# Mutating a minibinder against a Coregonus B30.2/SPRY domain-containing protein

The target was a B30.2/SPRY domain-containing protein from Coregonus.

Target sequence: MESVPKDRKKIRCKKSKVADVSTAPYVISEDKFNCGQIYWEVKVRDDNILKKEKQSWYVGVATYEATQSRAVVPLTPENGFWVFTYEKGKGYYVPDDPQMPVSGNGSPFIFFHLPESGEKILTTLGVFLDCDRQMLSFYNAESKAHLYSFFNVVSSKGFFAVFSPGLRDTSPLTIK

Starting binder sequence: MLPFDDDENTFEVRFIVGGRTLDATLSLSVEDAEEDDDGWVRFAVEVEDDDGRERTLNFAQRVFR

Computed backbone of the complex, before any changes:
């Protein structure tokens, strides 16, 4: 009989008064990506309306060096993170590239207007790492819509896929 | 080992590698789990690809103190 994941483990997010997504626990896939093209999908919203909505999350890649420190750092390419982030109240965003900024207003983030209801709501995030072209791209996996691409995504020791369930919570009651 | 009561801390991930599909469900709650010497909680997920071959996916969880 095929078994479910054998050593399922659970992290409880540490709450703080000045919460920031960069303080959230995260997981890496230890099978590093060094070359070629890798695609994966992450379910970021449950279809069941009765389930608790996530307050935040992020998904992307990190370098080996980025994961060596336990210090909380901004989740940016300069620090070895390329992530697509959601925070309730702020929306969806990525860090702007300080070397080739897209934002003209000095914001460290690029925010996205995405559908908040209906069939096109983001429920499954597609992630495509092209190591040969040094690109990391994000998609709505169900609609196939392109959301964003990072360029100049490089690492001397490869990449880990990174996943964070975000901060558990400082918000009001969720539906059970 | 752990209760399955917190959907906020689970991920469903599908890897598409070399034309094969690997589906894994990760539960990221390790309140009492022991970290290894370098500060990671390591775990493995055994999956079966769409060709019926067994694969092991290895993960490490960073816990901030």
């Amino acid at each position: 009989m095929e078994s479910v994941p054998k050593d399922r483990k659970k992290i409880r997010c540490k709450k703080s008064k000045v919460a920031d997504v960069s303080t959230a626990p995260y997981v890496i896939s230890e099978d590093k990506f060094n070359c070629g093209q890798i695609y994966w999908e992450v379910k970021v919203r449950d279809d069941n309306i009765l389930k608790k909505e996530k307050q935040s999350w992020y998904v992307g890649v990190a370098t080996y060096e980025a994961t060596q420190s336990r210090a909380v750092v901004p989740l940016t390419p300069e620090n070895g993170f390329w992530v697509f982030t959601y925070e309730k109240g702020k929306g969806y965003y990525v860090p702007d590239d300080p070397q080739m900024p897209v934002s003209g207003n000095g914001s460290p983030f690029i925010f996205f207007h995405l559908p908040e209801s209906g069939e096109k709501i983001l429920t499954t995030l597609g992630v495509f790492l092209d190591c040969d072209r040094q690109m990391l791209s994000f998609y709505n996996a169900e609609s196939k819509a392109h959301l964003y691409s990072f360029f100049n995504v490089v690492s001397s020791k490869g990449f880990f896929a990174v996943f964070s369930p975000g901060l558990r919570d400082t918000s009001p009651l969720t539906i059970k | 080992m752990l209760p399955f009561d917190d959907d906020e801390n689970t991920f469903e991930v599908r890897f598409i590698v070399g034309g094969r599909t690997l589906d894994a469900t990760l539960s990221l709650s390790v309140e009492d789990a022991e970290e290894d010497d370098d500060g990671w909680v390591r775990f493995a997920v055994e999956v079966e690809d769409d060709d019926g071959r067994e694969r092991t996916l290895n993960f490490a969880q960073r816990v901030f103190r």

All structures and binding outcomes described here were computed, and none was measured in an experiment.

## Round 1: p.Asn58Tyr and p.Gln61Lys

In the binder's fourth strand, Asn58 shared a backbone hydrogen bond with target Glu30, and Gln61 lay against target Val27. The verdict on p.Asn58Tyr with p.Gln61Lys was a predicted loss, so the starting sequence remained the working design.

Both contacts survived and the tyrosine also rested against target Glu30, but the binder shifted and its Asp7 left target Lys51. Neither mutation could be blamed separately.

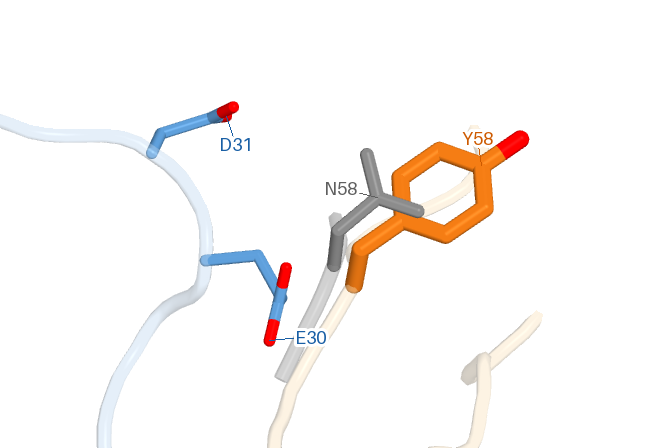
The p.Asn58Tyr site beside target Glu30 and Asp31, with the old side chain gray, the new one orange and target residues blue. Each close-up shows one of several predicted models, with close polar atoms joined by dashes; the discussion ignores those that don't recur across predictions.

## Round 2: p.Leu28Phe and p.Asn58Lys

Binder Leu28, in the second strand, touched target Val27 and Pro165, while binder Asn58 paired with the backbone of target Glu30. The sequence containing p.Leu28Phe and p.Asn58Lys was predicted to bind more tightly and became the working design.

In an adjusted pose, the new ring also reached target Phe163, the lysine leaned on target Glu30, and binder Glu8 and Asn9 engaged target Arg168. Fuller hydrophobic coverage and a positive charge near an acid may both have helped.

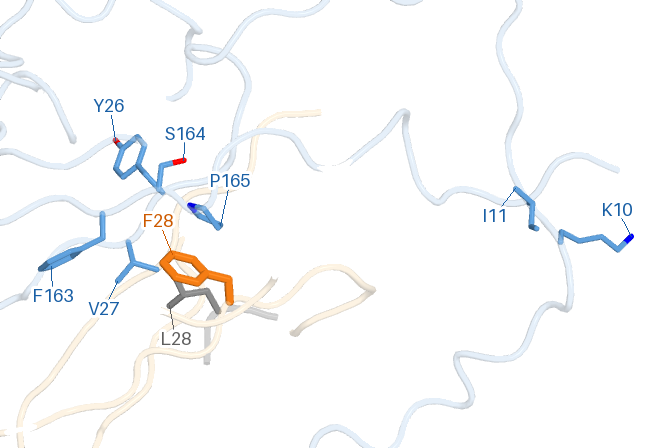
The p.Leu28Phe site with target Val27, Phe163 and Pro165.

## Round 3: p.Lys58Tyr and p.Phe64Leu

The binder was changed by p.Lys58Tyr, beside target Glu30, and p.Phe64Leu, where a loop phenylalanine nestled against target Tyr26, Arg70 and Val72. What followed was a large impairment of predicted binding.

The tyrosine kept only the backbone bond, and the leucine merely grazed target residues 22 to 24 and Val72. This patch probably suited a broad aromatic ring better than a branched side chain.

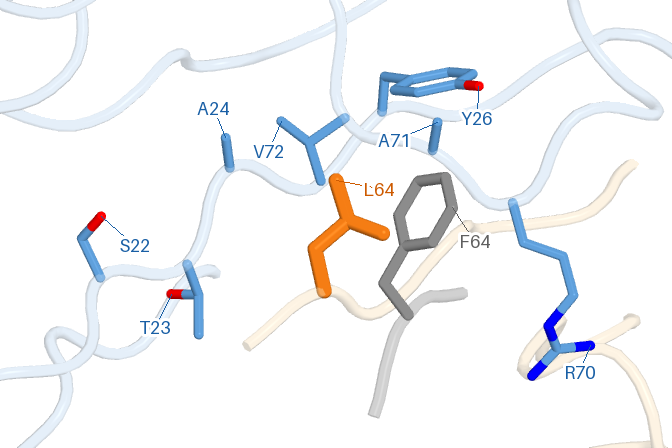
The p.Phe64Leu site with target Tyr26, Arg70 and Val72.

## Round 4: p.Glu8Asp, p.Phe15Ile and p.Phe64Leu

Binder loop residue Glu8 formed salt bridges with target Lys52 and Arg168. The binder's first-strand Phe15 touched target Trp40 and Phe163, and its Phe64 covered the patch around target Tyr26. The mutant shortening all three was classified as strongly affinity-reducing in the prediction.

It could not be placed reliably on the target, so its contacts were unknown. Removing two aromatic rings may have cost too much buried surface.

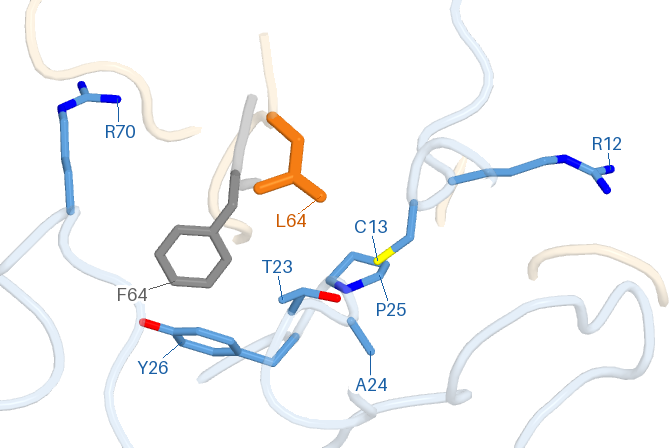
The p.Phe64Leu site with target Thr23, Tyr26 and Arg70.

## Round 5: p.Arg14His and p.Ala60Leu

Binder Arg14, in the first strand, and Ala60, in the fourth, paired with the backbones of target Glu41 and Ile28, respectively. The alanine also touched target Glu30. The binder with p.Arg14His and p.Ala60Leu was expected to bind far less avidly than the working design.

Both backbone bonds persisted, but the leucine pressed against target Ile28 instead of Glu30. Extra bulk there, or the loss of positive charge near target Glu41, could have been responsible.

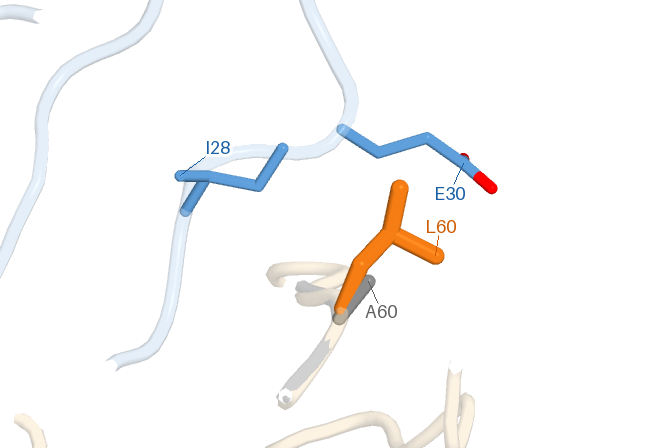
The p.Ala60Leu site with target Ile28 and Glu30.

## Round 6: p.Leu2Phe, p.Phe11Leu and p.Ile16Tyr

Binder Leu2 had no lasting contact. In the binder's first strand, Phe11 touched target Val42, Lys54, Trp57 and residues 163 to 165, while Ile16 paired with and leaned on target Tyr39. With all three mutations in place, the target was predicted to be engaged better, and they were carried forward.

Binder Tyr16 added packing and a hydrogen bond to target Glu41, a plausible benefit of a long side chain with a polar tip. Binder Leu11 gave up target Trp57, and position 2 stayed free.

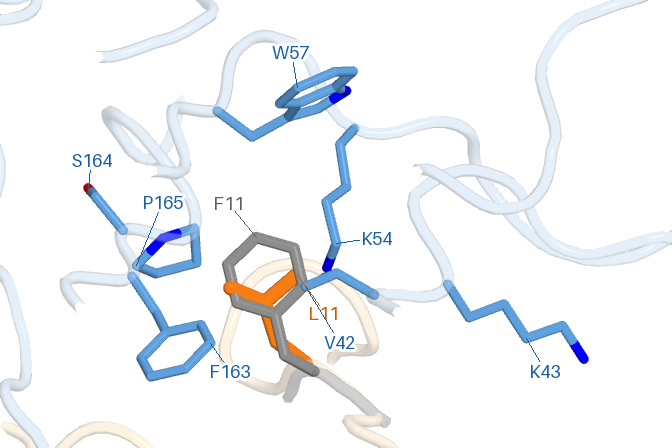
The p.Phe11Leu site with target Val42, Trp57, Phe163 and Pro165.

## Round 7: p.Thr10Ala, p.Glu35Tyr and p.Phe59Val

Binder Thr10 made a backbone hydrogen bond to target Lys54, binder loop residue Glu35 formed a salt bridge with target Arg70, and the binder's fourth-strand Phe59 covered target Val27 and Ser29. The computed verdict on replacing all three was a heavy loss.

No dependable arrangement of the complex emerged. Losing the ring or the charge could have mattered, but their effects were not separable.

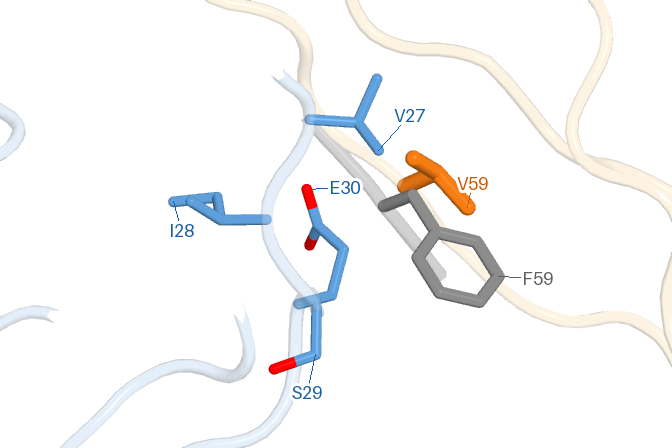
The p.Phe59Val site with target Val27 and Ser29.

## Round 8: p.Leu11Phe and p.Phe43Tyr

Binder Leu11 sat against the patch around target Phe163, and binder Phe43, in the third strand, touched target Val27. The sequence containing p.Leu11Phe and p.Phe43Tyr was predicted to bind about as tightly as the working design and was not adopted.

The restored phenylalanine regained target Trp57, while the tyrosine only brushed target Val27. Either both changes mattered little or they offset each other.

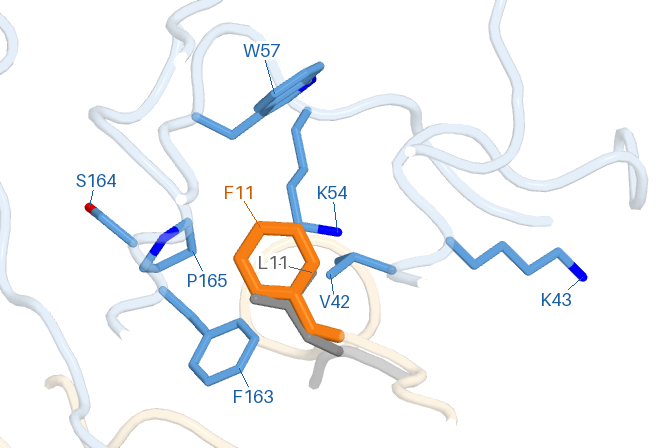
The p.Leu11Phe site with target Val42, Trp57 and Phe163.

## Round 9: p.Tyr16Phe, p.Ala60Thr and p.Phe64Leu

Binder Tyr16 hydrogen-bonded to target Glu41, binder Ala60 paired with target Ile28, and binder Phe64 touched target Thr23, Tyr26, Arg70 and Val72. All three were changed, and severe impairment of predicted binding followed.

The binder's placement became uncertain. Every variant containing p.Phe64Leu had now fared much worse, which implicated that ring, although the missing hydroxyl and the branched threonine could also have contributed here.

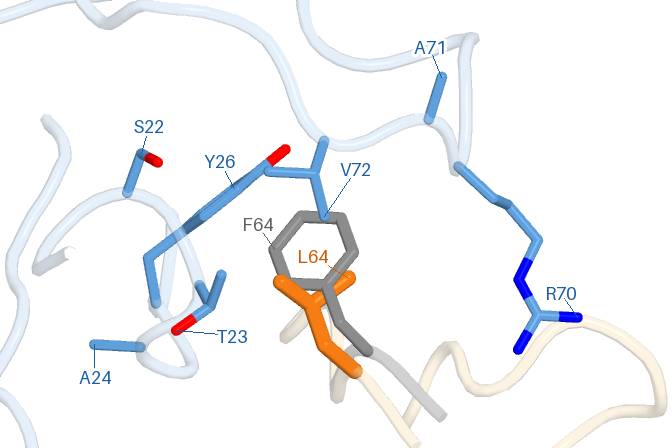
The p.Phe64Leu site near target Tyr26, Arg70 and Val72, with the variant superimposed on the earlier design's pose.

## Round 10: p.Arg20Thr and p.Gln61Leu

Binder Arg20, in the second strand, had no persistent partner, whereas binder Gln61 lay against target Val27. The mutant carrying p.Arg20Thr and p.Gln61Leu was computed to be affinity-enhancing and became the working design.

Leucine kept that contact, probably matching the nonpolar valine better than glutamine or the lysine of round 1. The pose also moved: binder Asn9, Val13 and Phe15 gained target Pro165, Trp40 and Phe33, respectively, while binder Thr10 and Leu11 released target Lys54. Credit could not be assigned to one mutation.

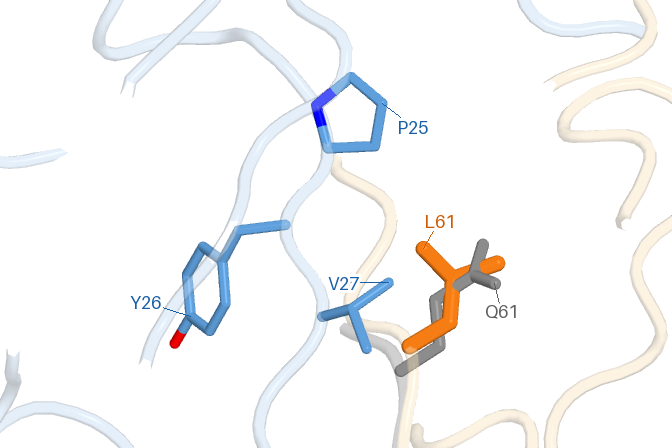
The p.Gln61Leu site with target Pro25, Tyr26 and Val27.

## Round 11: p.Leu11Phe, p.Phe28Leu and p.Val45Ile

Binder Leu11 now touched only target Phe163, binder Phe28 met target Val27 and Pro165, and the binder's third-strand Val45 had no regular contact. With the two reversions and p.Val45Ile, the binder was expected to bind less avidly.

Binder Phe11 made broader contacts, but the pose changed and binder Leu28 left target Pro165 for Leu173 and Thr174. The isoleucine scarcely reached target Lys176. Together with round 2, this suggested that phenylalanine at binder position 28 helped seat the second strand.

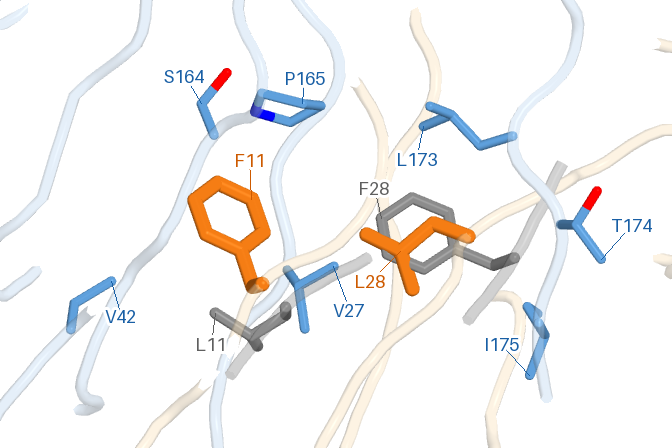
The p.Leu11Phe and p.Phe28Leu sites with target Val27, Val42, Pro165 and Leu173.

## Round 12: p.Arg14Asp and p.Ala33Glu

Binder Arg14 paired with the backbone of target Glu41, and binder loop residue Ala33 had no stable contact. With p.Arg14Asp and p.Ala33Glu in place, modelled engagement was far worse than with the working design.

The aspartate kept the backbone bond but put a negative charge beside target Glu41, making repulsion a likely cause. The binder shifted, its Tyr16 lost the hydrogen bond to that same residue, and its Glu33 only skimmed target Lys9.

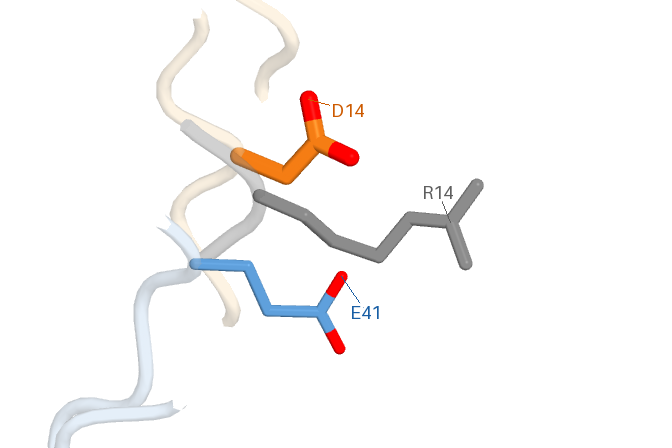
The p.Arg14Asp site with target Glu41.

## Round 13: p.Phe2Asp, p.Val30Ile and p.Phe59Leu

In the binder's loops, Phe2 had no fixed partner and Val30 touched target Pro25. Binder Phe59 spanned target Val27 and Ser29. The verdict on the triple mutant was a large predicted loss.

Position 2 stayed free and the isoleucine retained target Pro25, but the leucine lost target Ser29. The pose moved, and binder Tyr16 lost its bond to target Glu41. As in round 7, a smaller residue at position 59 may have supported the interface poorly.

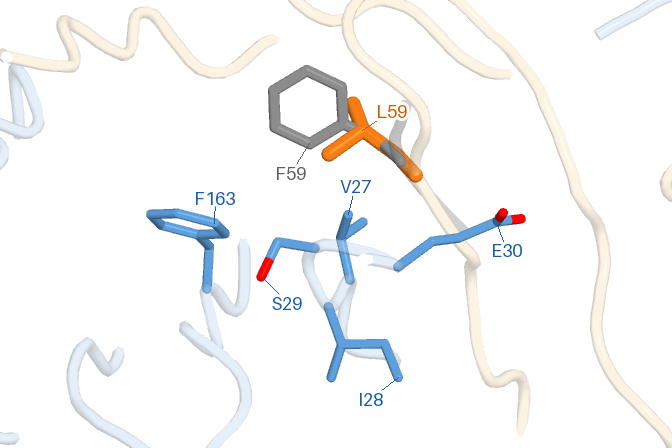
The p.Phe59Leu site with target Val27, Ser29 and Phe163.

## Round 14: p.Phe2Ala and p.Val63Thr

Binder Phe2 lacked a consistent contact, and binder loop residue Val63 only grazed target Pro25. The sequence containing p.Phe2Ala and p.Val63Thr was predicted to bind more loosely.

The threonine made glancing contacts with target Pro25 and Arg70, and binder Asp38 lost a backbone bond to that arginine. These small changes did not clearly explain the result.

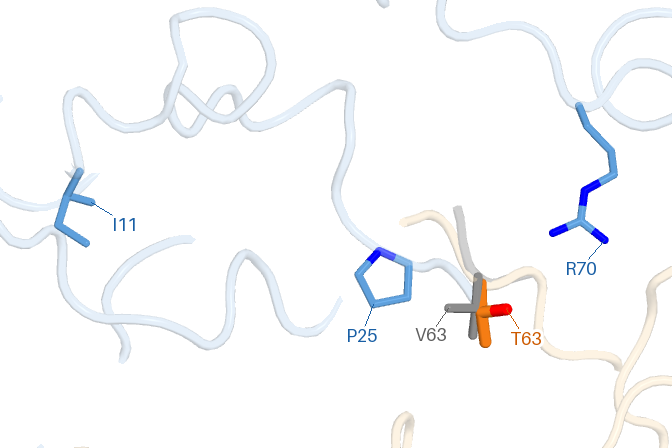
The p.Val63Thr site with target Ile11, Pro25 and Arg70.

## Round 15: p.Glu31Arg, p.Arg42Lys and p.Lys58Ala

Binder Glu31, in a loop, and Arg42, in the third strand, formed salt bridges with target Arg168 and Glu30, respectively. Binder Lys58 also touched target Glu30. Changing all three had essentially no net effect on predicted binding, and the working design was retained.

The bridge to target Arg168 vanished, but binder Lys42 preserved the other, and binder Ala58 kept its backbone bond and packing. A lysine at position 58 therefore seemed dispensable.

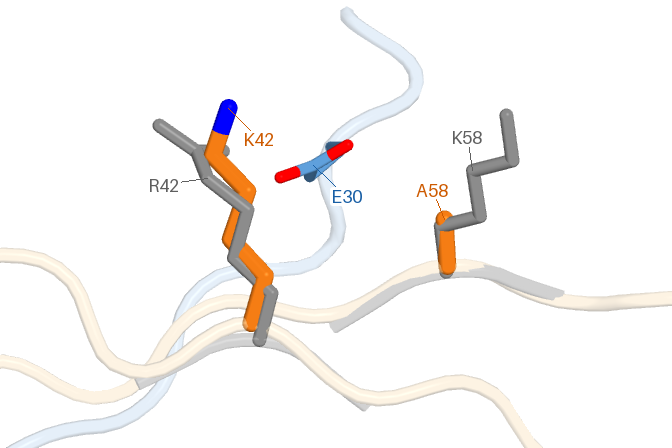
The p.Lys58Ala and p.Arg42Lys sites with target Glu30.

## Round 16: p.Val17Thr, p.Phe28Tyr and p.Ala60Leu

The binder's first-strand Val17 brushed target Ile38, its Phe28 met target Val27 and Pro165, and its Ala60 touched target Ile28 and Glu30. The binder with all three replaced was expected to bind less avidly.

In a shifted pose, the threonine had no lasting contact, the tyrosine additionally engaged target Ile11, and the leucine again lost target Glu30. The echo of round 5 suggested that position 60 favored a small residue, though a hydroxyl at the hydrophobic position 28 may also have hurt.

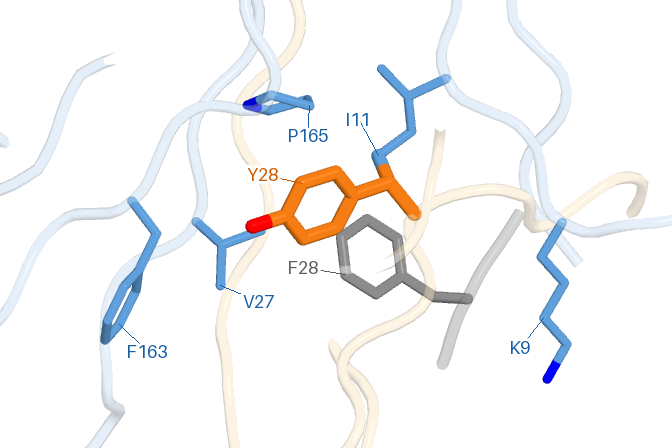
The p.Phe28Tyr site with target Ile11, Val27 and Pro165.

## Round 17: p.Lys58Leu and p.Phe64Tyr

Binder Lys58 lay against target Glu30, and binder Phe64 against target Thr23, Tyr26, Arg70 and Val72. With p.Lys58Leu and p.Phe64Tyr in place, the target was predicted to be engaged less well.

The leucine preserved the lysine's contacts, but the tyrosine lost target Arg70, and the shifted binder gave up a salt bridge to target Arg168. Even one added hydroxyl may have unsettled the ring, although it was not tested alone.

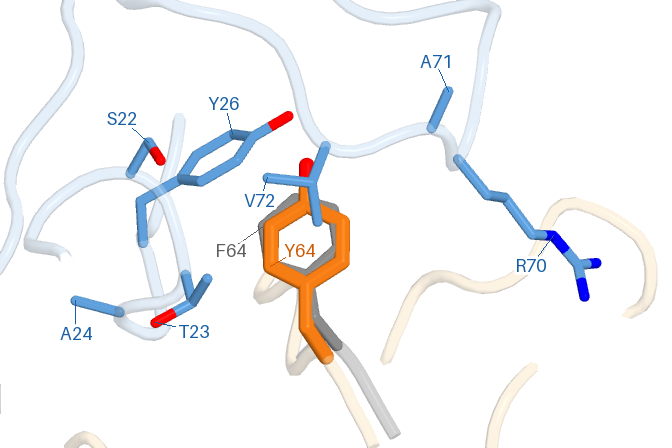
The p.Phe64Tyr site with target Thr23, Tyr26, Arg70 and Val72.

## Round 18: p.Arg14Gln and p.Glu34His

Binder Arg14 paired with target Glu41, while binder loop residue Glu34 had no regular partner. With p.Arg14Gln and p.Glu34His in place, computed engagement was far worse.

The glutamine kept the backbone bond and added target Lys176, but the pose moved, separating binder Val30 and Glu31 from target Pro25 and Arg168. Histidine, aspartate and glutamine had all accompanied large losses, suggesting that arginine's positive charge mattered even without a salt bridge.

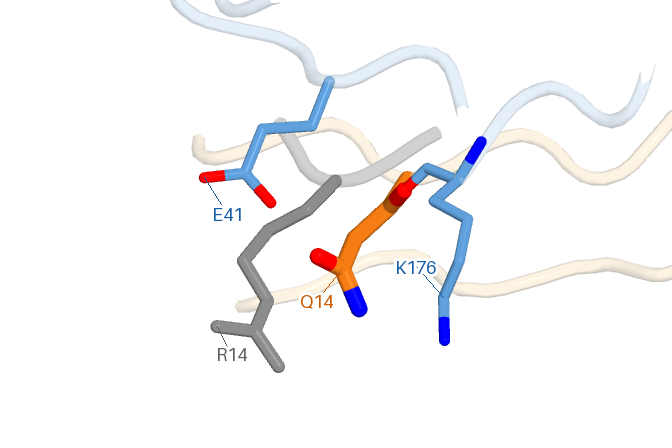
The p.Arg14Gln site with target Glu41 and Lys176.

## The resulting design

The best design came from round 10. It carried p.Leu2Phe, p.Phe11Leu, p.Ile16Tyr, p.Arg20Thr, p.Leu28Phe, p.Asn58Lys and p.Gln61Leu, and was predicted to bind far better than the start, with a confidently modelled interface.

Final binder sequence: MFPFDDDENTLEVRFYVGGTTLDATLSFSVEDAEEDDDGWVRFAVEVEDDDGRERTLKFALRVFR

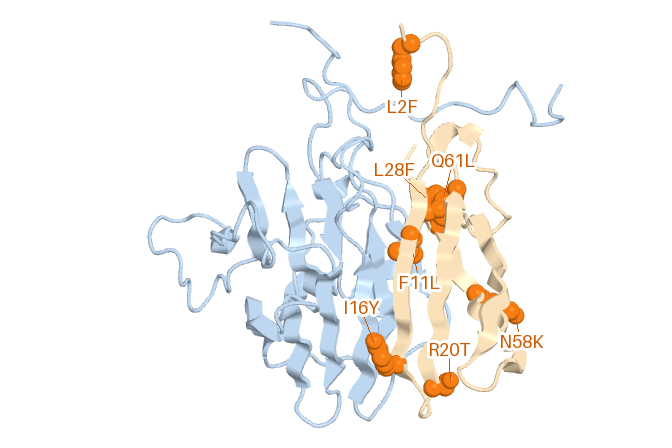
The final complex, with the target pale blue, the binder pale orange and side chains differing from the start as orange spheres.

## What this target wants from a binder

The predictions favored two stretches of backbone pairing: binder positions 12, 14 and 16 with target Lys43, Glu41 and Tyr39, and binder positions 58, 60 and 62 with target Glu30, Ile28 and Tyr26. Side-chain preferences were inferences, since mutations always came in groups.

Around target Val27, the favored binder residues were hydrophobic: Phe28, Phe59 and Leu61. Binder Phe15 supplied a ring for target Phe33 and Trp40, as binder Phe64 did for target Tyr26, Arg70 and Val72. Near target Glu41, the predictions favored a positive Arg14 and a hydrogen-bonding Tyr16 on the binder. Target Glu30 accepted arginine or lysine at binder position 42, and binder positions 11 and 58 appeared fairly tolerant.

The predictions argued against shrinking the binder's rings at positions 15, 28, 59 and 64, adding hydroxyls at 28 or 64, enlarging Ala60, or removing the positive charge at 14.